# Nanobody design against a GYD domain-containing protein from Verrucomicrobiota

Target sequence: MKRCITLLKFTEKGSAHIKESTSRAHAFDALAEKSGVKVEGQFWTIGHYDGALVLAADSEAKILHLLASLAALGNVRTETLQAFTDKEFVLRPPLGLDR

Starting nanobody, numbered sequentially along the chain: QVQLVETGGGLVQAGGSLRLSCAASGNIFNIVLTGWYRQAPGKQRELVAAIFYDGFTRYADSVQGRFTISRDNAKNAVYLQMNSLTPEDTAVYFCNALKLINPRTYTFEQYWGQGTQVTVSS

Co-folded model of the target and the binder:
Amino acid sequence: MKRCITLLKFTEKGSAHIKESTSRAHAFDALAEKSGVKVEGQFWTIGHYDGALVLAADSEAKILHLLASLAALGNVRTETLQAFTDKEFVLRPPLGLDR
Amino acid sequence: QVQLVETGGGLVQAGGSLRLSCAASGNIFNIVLTGWYRQAPGKQRELVAAIFYDGFTRYADSVQGRFTISRDNAKNAVYLQMNSLTPEDTAVYFCNALKLINPRTYTFEQYWGQGTQVTVSS
């Protein structure tokens, strides 16, 4: 199981159409389902970032496909962190992020 | 950095076919997604088809079974074969490429072509 936390910042395009943000989130959920990625969390945030996603899939390729598709829409920029539950953290390879 | 050039658009009768080409040049290392989007007047730009670095493909429901995306790595080109065209397919078609610039953070850089007009007459 591969898991990540993706932090979101609206681009100028995304900010100009902020009223559409909830419908964009619904479209993202459908895209994640088609990509085989579970959305474990989805939040709008206040502060340095405008939102956050918790994503899980059985391969890094599925997460890459989803995040590339999201980026191509041009509404957000992403900053992604590989993430581990307590069980996953204990079992992770010693080199961590290498694939 | 990356330049994308679309060719192959034009006027075609309903039921006909067109093949669009997207040639990529420049610093094309780590392009992970190349795709076709279209925009009809007064509508939002929508995905038509995309091909990923590993060969996985994705299509809009409205074109599934009629359109085929493919890649020629030797020519650094991506093609869209469009069959059974209808007037509803009339739009400007844009090539888009997404480059993975940081694999640890999944940070991308996006490039667009200038677009090519496809017009399907009845």
């Amino acid at each position: 199981m591969k898991r990540c936390i993706t932090l979101l910042k609206f681009t100028e395009k995304g900010s100009a159409h902020i009223k559409e943000s909830t419908s964009r989130a619904h479209a993202f959920d459908a895209l994640a389902e088609k990509s085989g990625v579970k959305v474990e969390g989805q939040f709008w945030t206040i502060g340095h970032y405008d939102g956050a996603l918790v994503l899980a899939a059985d391969s890094e390729a599925k997460i890459l496909h989803l995040l590339a598709s999201l980026a191509a829409l041009g509404n957000v920029r992403t900053e992604t962190l590989q993430a581990f539950t307590d069980k996953e953290f204990v079992l992770r390879p010693p080199l961590g992020l290498d694939r | 950095q990356v330049q994308l050039v679309e060719t192959g658009g034009g006027l075609v009768q309903a039921g006909g076919s067109l093949r669009l080409s997207c040639a990529a040049s420049g610093n094309i290392f780590n392009i992970v997604l190349t795709g076709w989007y279209r925009q009809a007047p007064g509508k939002q730009r929508e995905l038509v088809a995309a091909i990923f670095y590993d060969g996985f493909t994705r299509y809009a429901d409205s074109v599934q079974g009629r359109f085929t995306i493919s890649r020629d790595n030797a020519k650094n080109a991506v093609y869209l074969q469009m069959n059974s065209l209808t007037p509803e397919d009339t739009a400007v078609y844009f090539c888009n490429a997404l480059k993975l610039i940081n694999p640890r953070t999944y940070t991308f850089e996006q490039y667009w072509g200038q677009g090519t007009q496809v017009t399907v007459s009845s």

All structures and binding outcomes here are predictions, with no experimental measurements behind them.

Design 1. Binding with L33K, Y53R and R58Y is predicted to worsen sharply. In the starting parent sequence, Leu33 (CDR1) rests on target Ala68, while in CDR2 Tyr53 rests on target Leu64 and Arg58 hydrogen-bonds to target Ser35 and Ser69. The variant cannot be placed reliably. Positive charges facing nonpolar helix residues may be responsible, but no substitution is isolated.

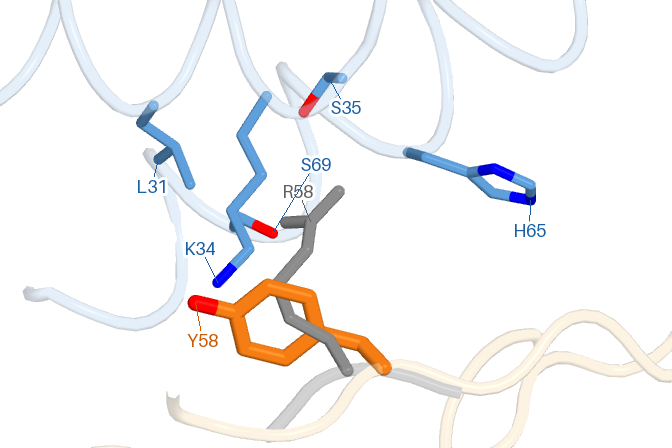
R58Y near target Lys34, Ser35 and Ser69, with the old side chain gray, the new one orange and target residues blue. Here and below, any dashes link polar atoms that lie close in one sampled model; the description keeps to bonds found in a majority of the models.

Design 2. Carrying D54S and F108L, the nanobody is expected to bind more weakly than the parent sequence. Asp54 (CDR2) hydrogen-bonds to target His65, and Phe108 (CDR3) covers target Leu64, Leu67, Ala68 and Ala71. No dependable binding pose emerges. Losing either the carboxylate or the broad ring could account for this.

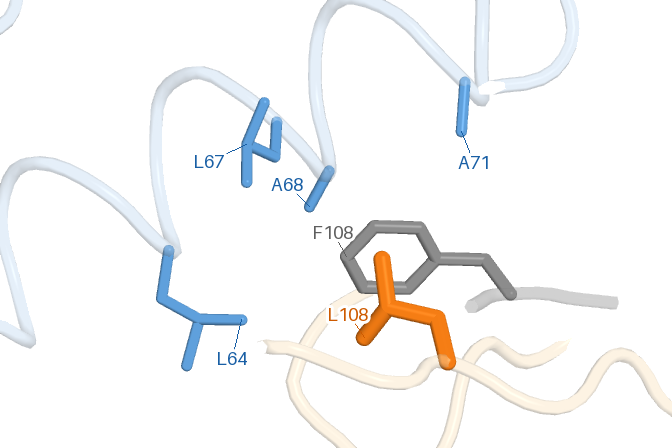
F108L with target Leu64, Leu67, Ala68 and Ala71.

Design 3. With Y106L in CDR3, predicted affinity increases. Tyr106 lies against target Ile63, Leu64, Leu67 and Thr80. Leu106 keeps Leu67 and Thr80 and adds a backbone hydrogen bond to target Thr78, while binder Gln110 gains a hydrogen bond to the backbone of target Ala71. The smaller side chain may let the loop settle between helix and strand. This becomes the parent sequence.

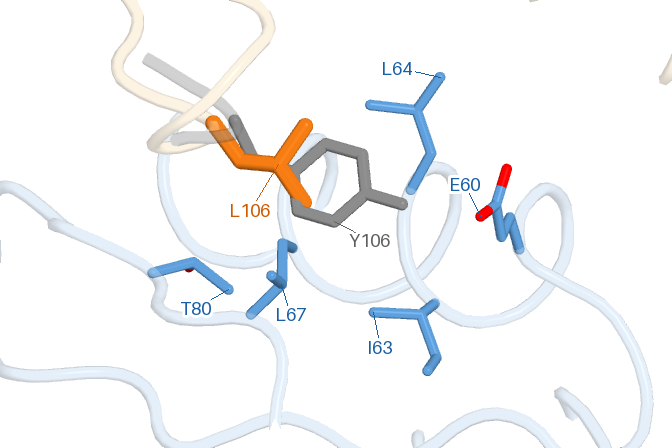
Y106L with target Ile63, Leu64, Leu67 and Thr80.

Design 4. Binding with L33G, F52H and D54E is predicted to worsen greatly. In the parent sequence, Leu33 meets target Ala68, and Phe52 (CDR2) and Asp54 both engage target His65. The variant's position on the target is uncertain. Removing a side chain, making a ring more polar and lengthening an acid could each disturb the fit.

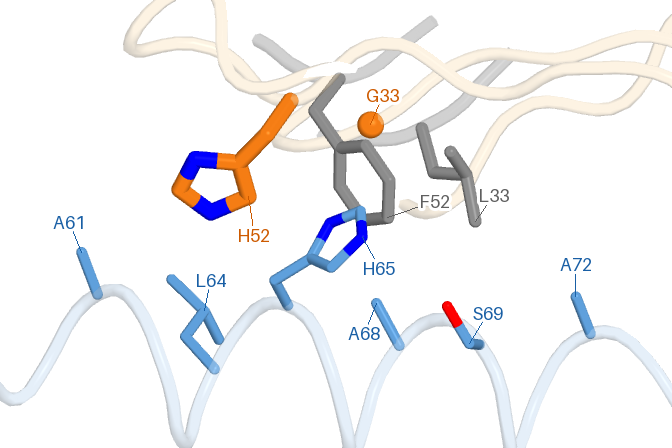
F52H and L33G with target His65 and Ala68.

Design 5. Carrying T107Y in CDR3, the nanobody is modelled as a weaker binder than the parent sequence. Thr107 only grazes target Thr78, and Tyr107 only grazes target Arg77 and Thr78. The ring finds no real packing, though these contacts do not explain the decline.

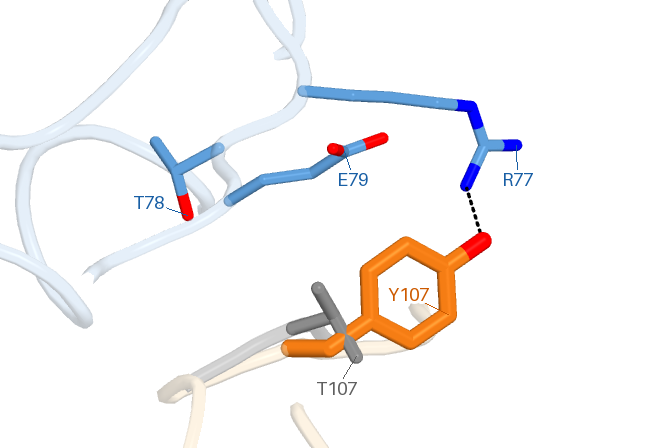
T107Y with target Arg77, Thr78 and Glu79.

Design 6. With F52W and Y53Q, predicted affinity decreases. Trp52 stays against target His65, as Phe52 does, but Gln53 loses the contact that Tyr53 makes with target Leu64. Uncovering that leucine is a plausible cause, although the bulkier ring at 52 may contribute.

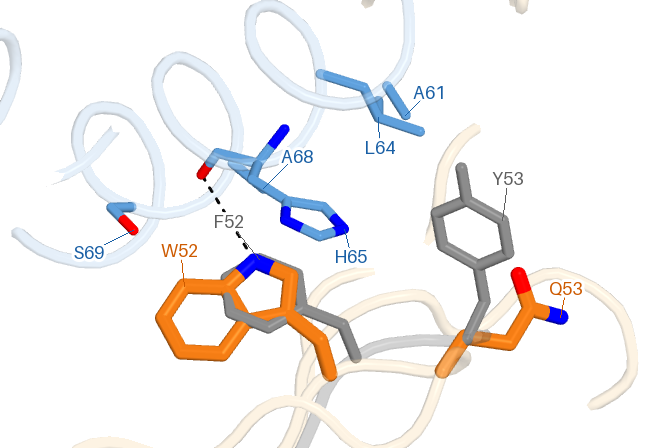
F52W and Y53Q with target Leu64 and His65.

Design 7. Binding with D54T, R104N and T105S is predicted to worsen. Thr54 touches target His65 without the hydrogen bond of Asp54. In CDR3, Asn104 only brushes target Thr80, like Arg104, and Ser105 keeps the backbone-to-backbone hydrogen bond that Thr105 makes with it. The lost His65 bond is the likeliest cause, but is not tested alone.

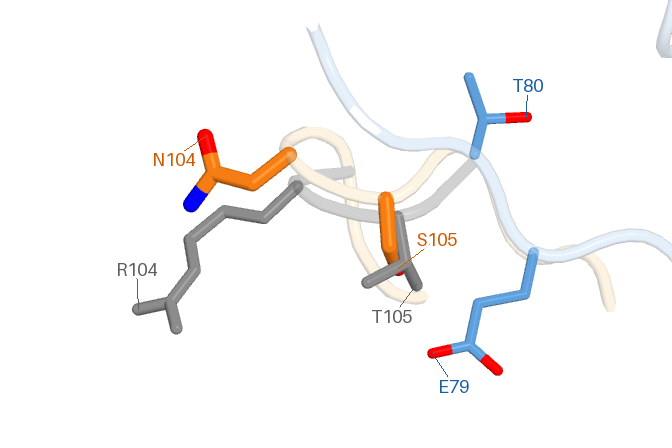
T105S and R104N with target Glu79 and Thr80.

Design 8. Carrying Y53W and T105I, the nanobody is expected to bind more strongly than the parent sequence. Trp53 spans target Leu64 and His65, where tyrosine reaches only Leu64. Ile105 keeps the backbone bond to target Thr80 and adds packing against target Glu79. Either larger side chain could help by burying more surface. Both enter the parent sequence.

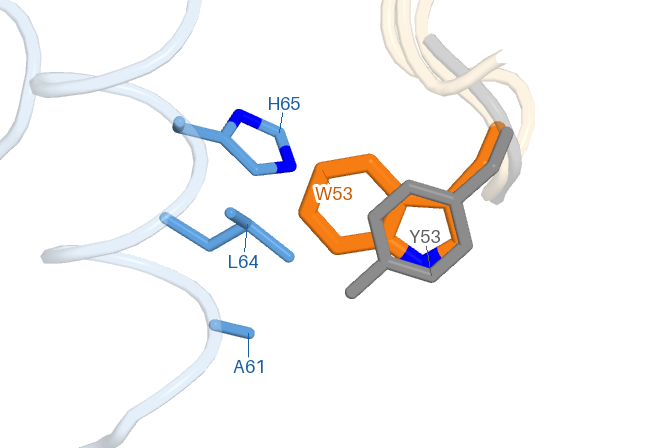
Y53W with target Ala61, Leu64 and His65.

Design 9. With W53R, predicted affinity falls steeply. Arg53 makes no lasting target contact, giving up the tryptophan's hold on Leu64 and His65. New packing between binder Arg58 and target Leu31 does not compensate. This single substitution suggests that the site suits a broad ring far better than a flexible, charged chain.

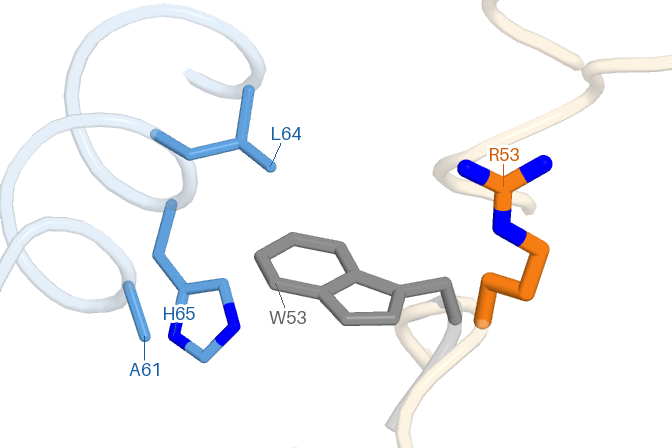
W53R with target Ala61, Leu64 and His65.

Design 10. Binding with F52Q, R104K and F108Y is predicted to worsen markedly. In the parent sequence, Phe52 lies on target His65, Arg104 skims target Thr80, and Phe108 covers the helix's leucines and alanines. The variant has no reliable pose. Losing the ring at 52 or burying a hydroxyl at 108 seems more costly than changing peripheral Arg104.

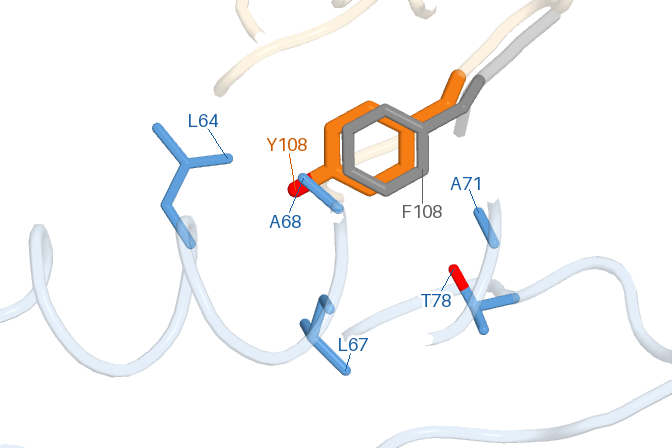
F108Y with target Leu64, Leu67, Ala68 and Ala71.

Design 11. Carrying R58D, P103S and Q110L, the nanobody is modelled as a stronger binder than the parent sequence. Asp58 forms a salt bridge with target Lys34, replacing the arginine's hydrogen bonds to target Ser35 and Ser69. In CDR3, Leu110 keeps the glutamine's packing on target Ala72 but loses its bonds to the Ala71 and Ala72 backbone. Neither proline nor serine at 103 holds the target, and binder Ile105 loses its contact with target Glu79. Charge pairing and nonpolar packing could each explain the gain. All three substitutions enter the parent sequence.

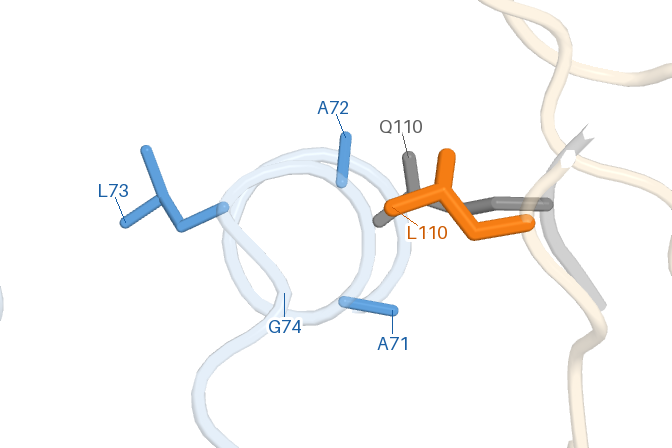
Q110L with target Ala71, Ala72 and Gly74.

Design 12. With R104D, predicted affinity stays about the same. Either residue only brushes target Thr80, which may be why reversing the charge matters little. Elsewhere, binder Leu33 and Asn96 gain contacts with target Ala72, Trp53 reaches target Ala61, and Phe108 leaves target Ala68, with no clear net effect. The parent sequence keeps Arg104.

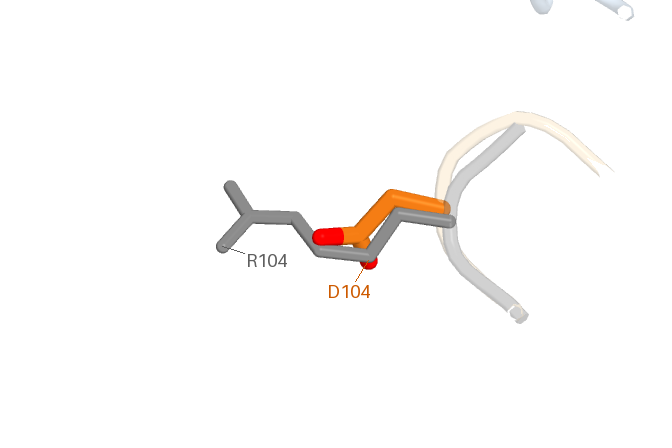
R104D, with no target residue close enough to be drawn.

Design 13. Binding with F56L and R104D is predicted to hold. Leu56 (CDR2) rests on target His65 as Phe56 does, and position 104 still only skims target Thr80. The contact at 56 appears not to require a ring. Neither substitution is kept.

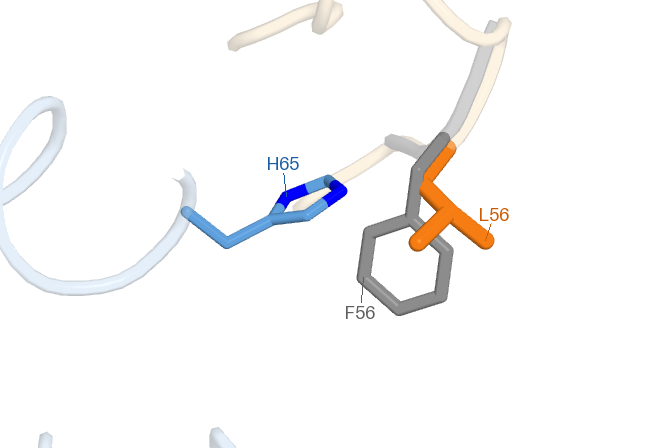
F56L with target His65.

Design 14. Carrying F52N, D54E and L110Y, the nanobody is expected to bind far more weakly than the parent sequence. The substitutions replace Phe52 and Asp54 at target His65, and Leu110 at target Ala72. The variant cannot be placed with confidence. Disruption around His65 would fit designs 4 and 10, though the bulk of Tyr110 may also matter.

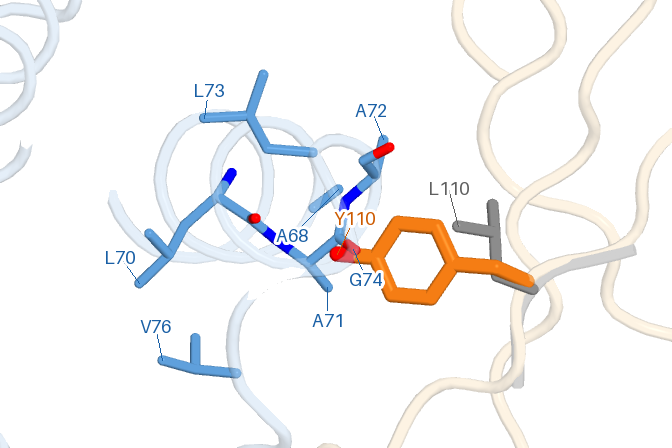
L110Y laid onto the earlier design's pose, with target Ala71, Ala72 and Gly74.

Design 15. With F56Y and L110I, predicted affinity decreases. Tyr56 still meets target His65 and Ile110 still meets target Ala72, so the contacts do not explain the loss. The added hydroxyl or the different branching may fit less well.

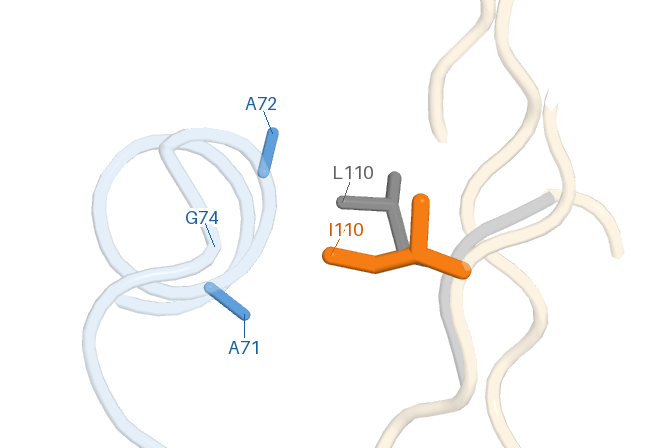
L110I with target Ala71, Ala72 and Gly74.

Design 16. Binding with F56L alone is predicted to hold. Leucine again takes over the phenylalanine's packing on target His65, supporting the inference that either nonpolar side chain suffices. The parent sequence keeps Phe56.

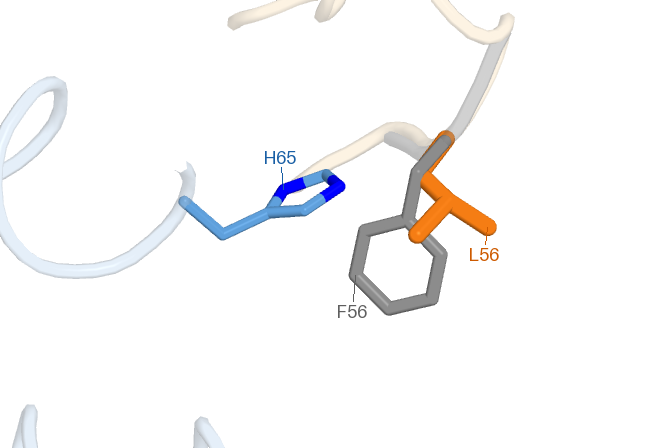
F56L with target His65.

Design 17. Carrying W53Y and L110Q, the nanobody is modelled as a much weaker binder than the parent sequence. Tyr53 keeps target Leu64 but loses His65. Gln110 still touches target Ala72 and regains its bonds to the Ala71 and Ala72 backbone, and binder Ile105 again meets target Glu79. The restored contacts apparently cannot offset giving up tryptophan and leucine together.

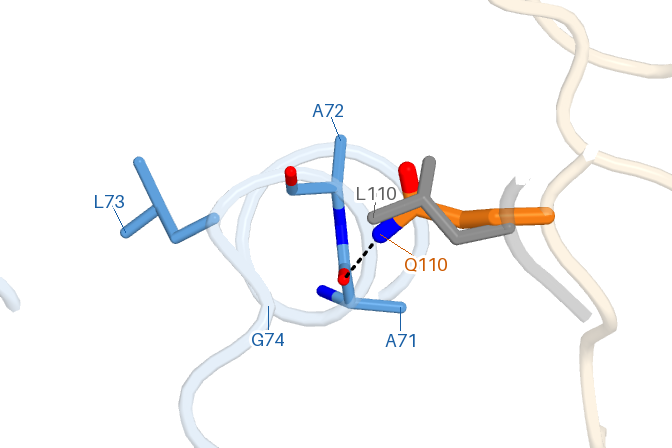
L110Q with target Ala71, Ala72 and Gly74.

Design 18. With W53F, I105T and L110Q, predicted affinity falls sharply. Phe53 still touches target Leu64 and His65, and Thr105 keeps the backbone bond to target Thr80. Gln110 exchanges leucine's packing on target Ala72 for a hydrogen bond to the Ala71 backbone. Reduced nonpolar burial may be the cause, but the individual effects remain unresolved.

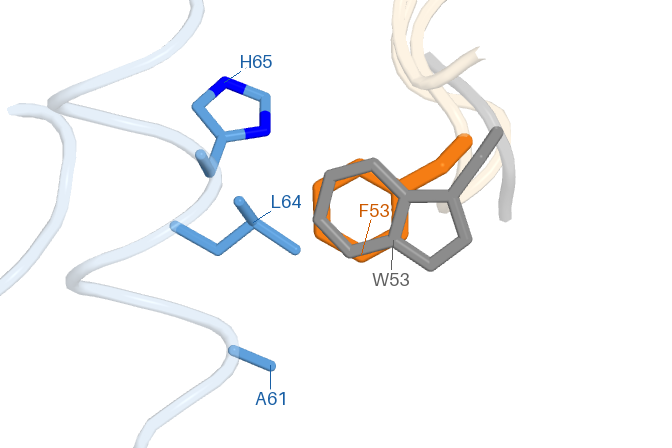
W53F with target Ala61, Leu64 and His65.

The best overall is design 11, which carries Y53W, R58D, P103S, T105I, Y106L and Q110L. It is predicted to bind far better than the starting nanobody, with moderate confidence in the modelled interface.

Final sequence: QVQLVETGGGLVQAGGSLRLSCAASGNIFNIVLTGWYRQAPGKQRELVAAIFWDGFTDYADSVQGRFTISRDNAKNAVYLQMNSLTPEDTAVYFCNALKLINSRILTFELYWGQGTQVTVSS

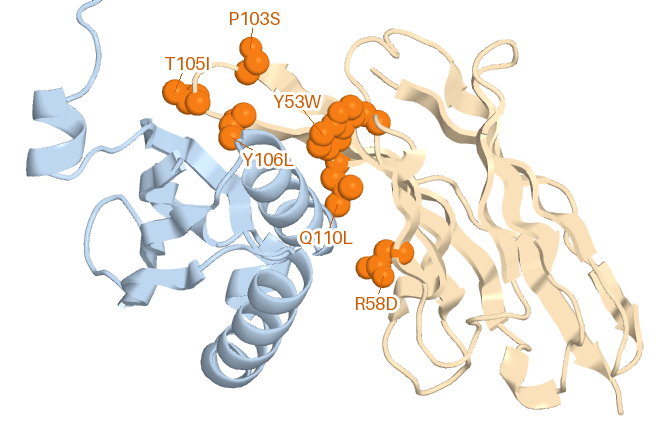
The final complex, with the target pale blue, the binder pale orange and side chains that differ from the start as orange spheres.

The predictions favor nonpolar cover along the target helix from Leu64 to Ala72, supplied by binder Leu33, Trp53, Leu98, Phe108 and Leu110. Around target His65, they favor Phe52, the hydrogen-bonding Asp54, and phenylalanine or leucine at 56. At the target's Thr78–Thr80 strand, they favor backbone hydrogen bonds from Ile105 and the compact Leu106, with Thr107 against target Glu79. Asp58 offers a complementary charge to target Lys34, while binder position 104 tolerates either charge.

The predictions disfavor arginine at 53 and tyrosine at 106 or 107, each compared through a single substitution. Designs that replace Leu33, Phe52, Asp54 or Phe108, or move away from Leu110, also fare worse, although those changes always come in combination with others.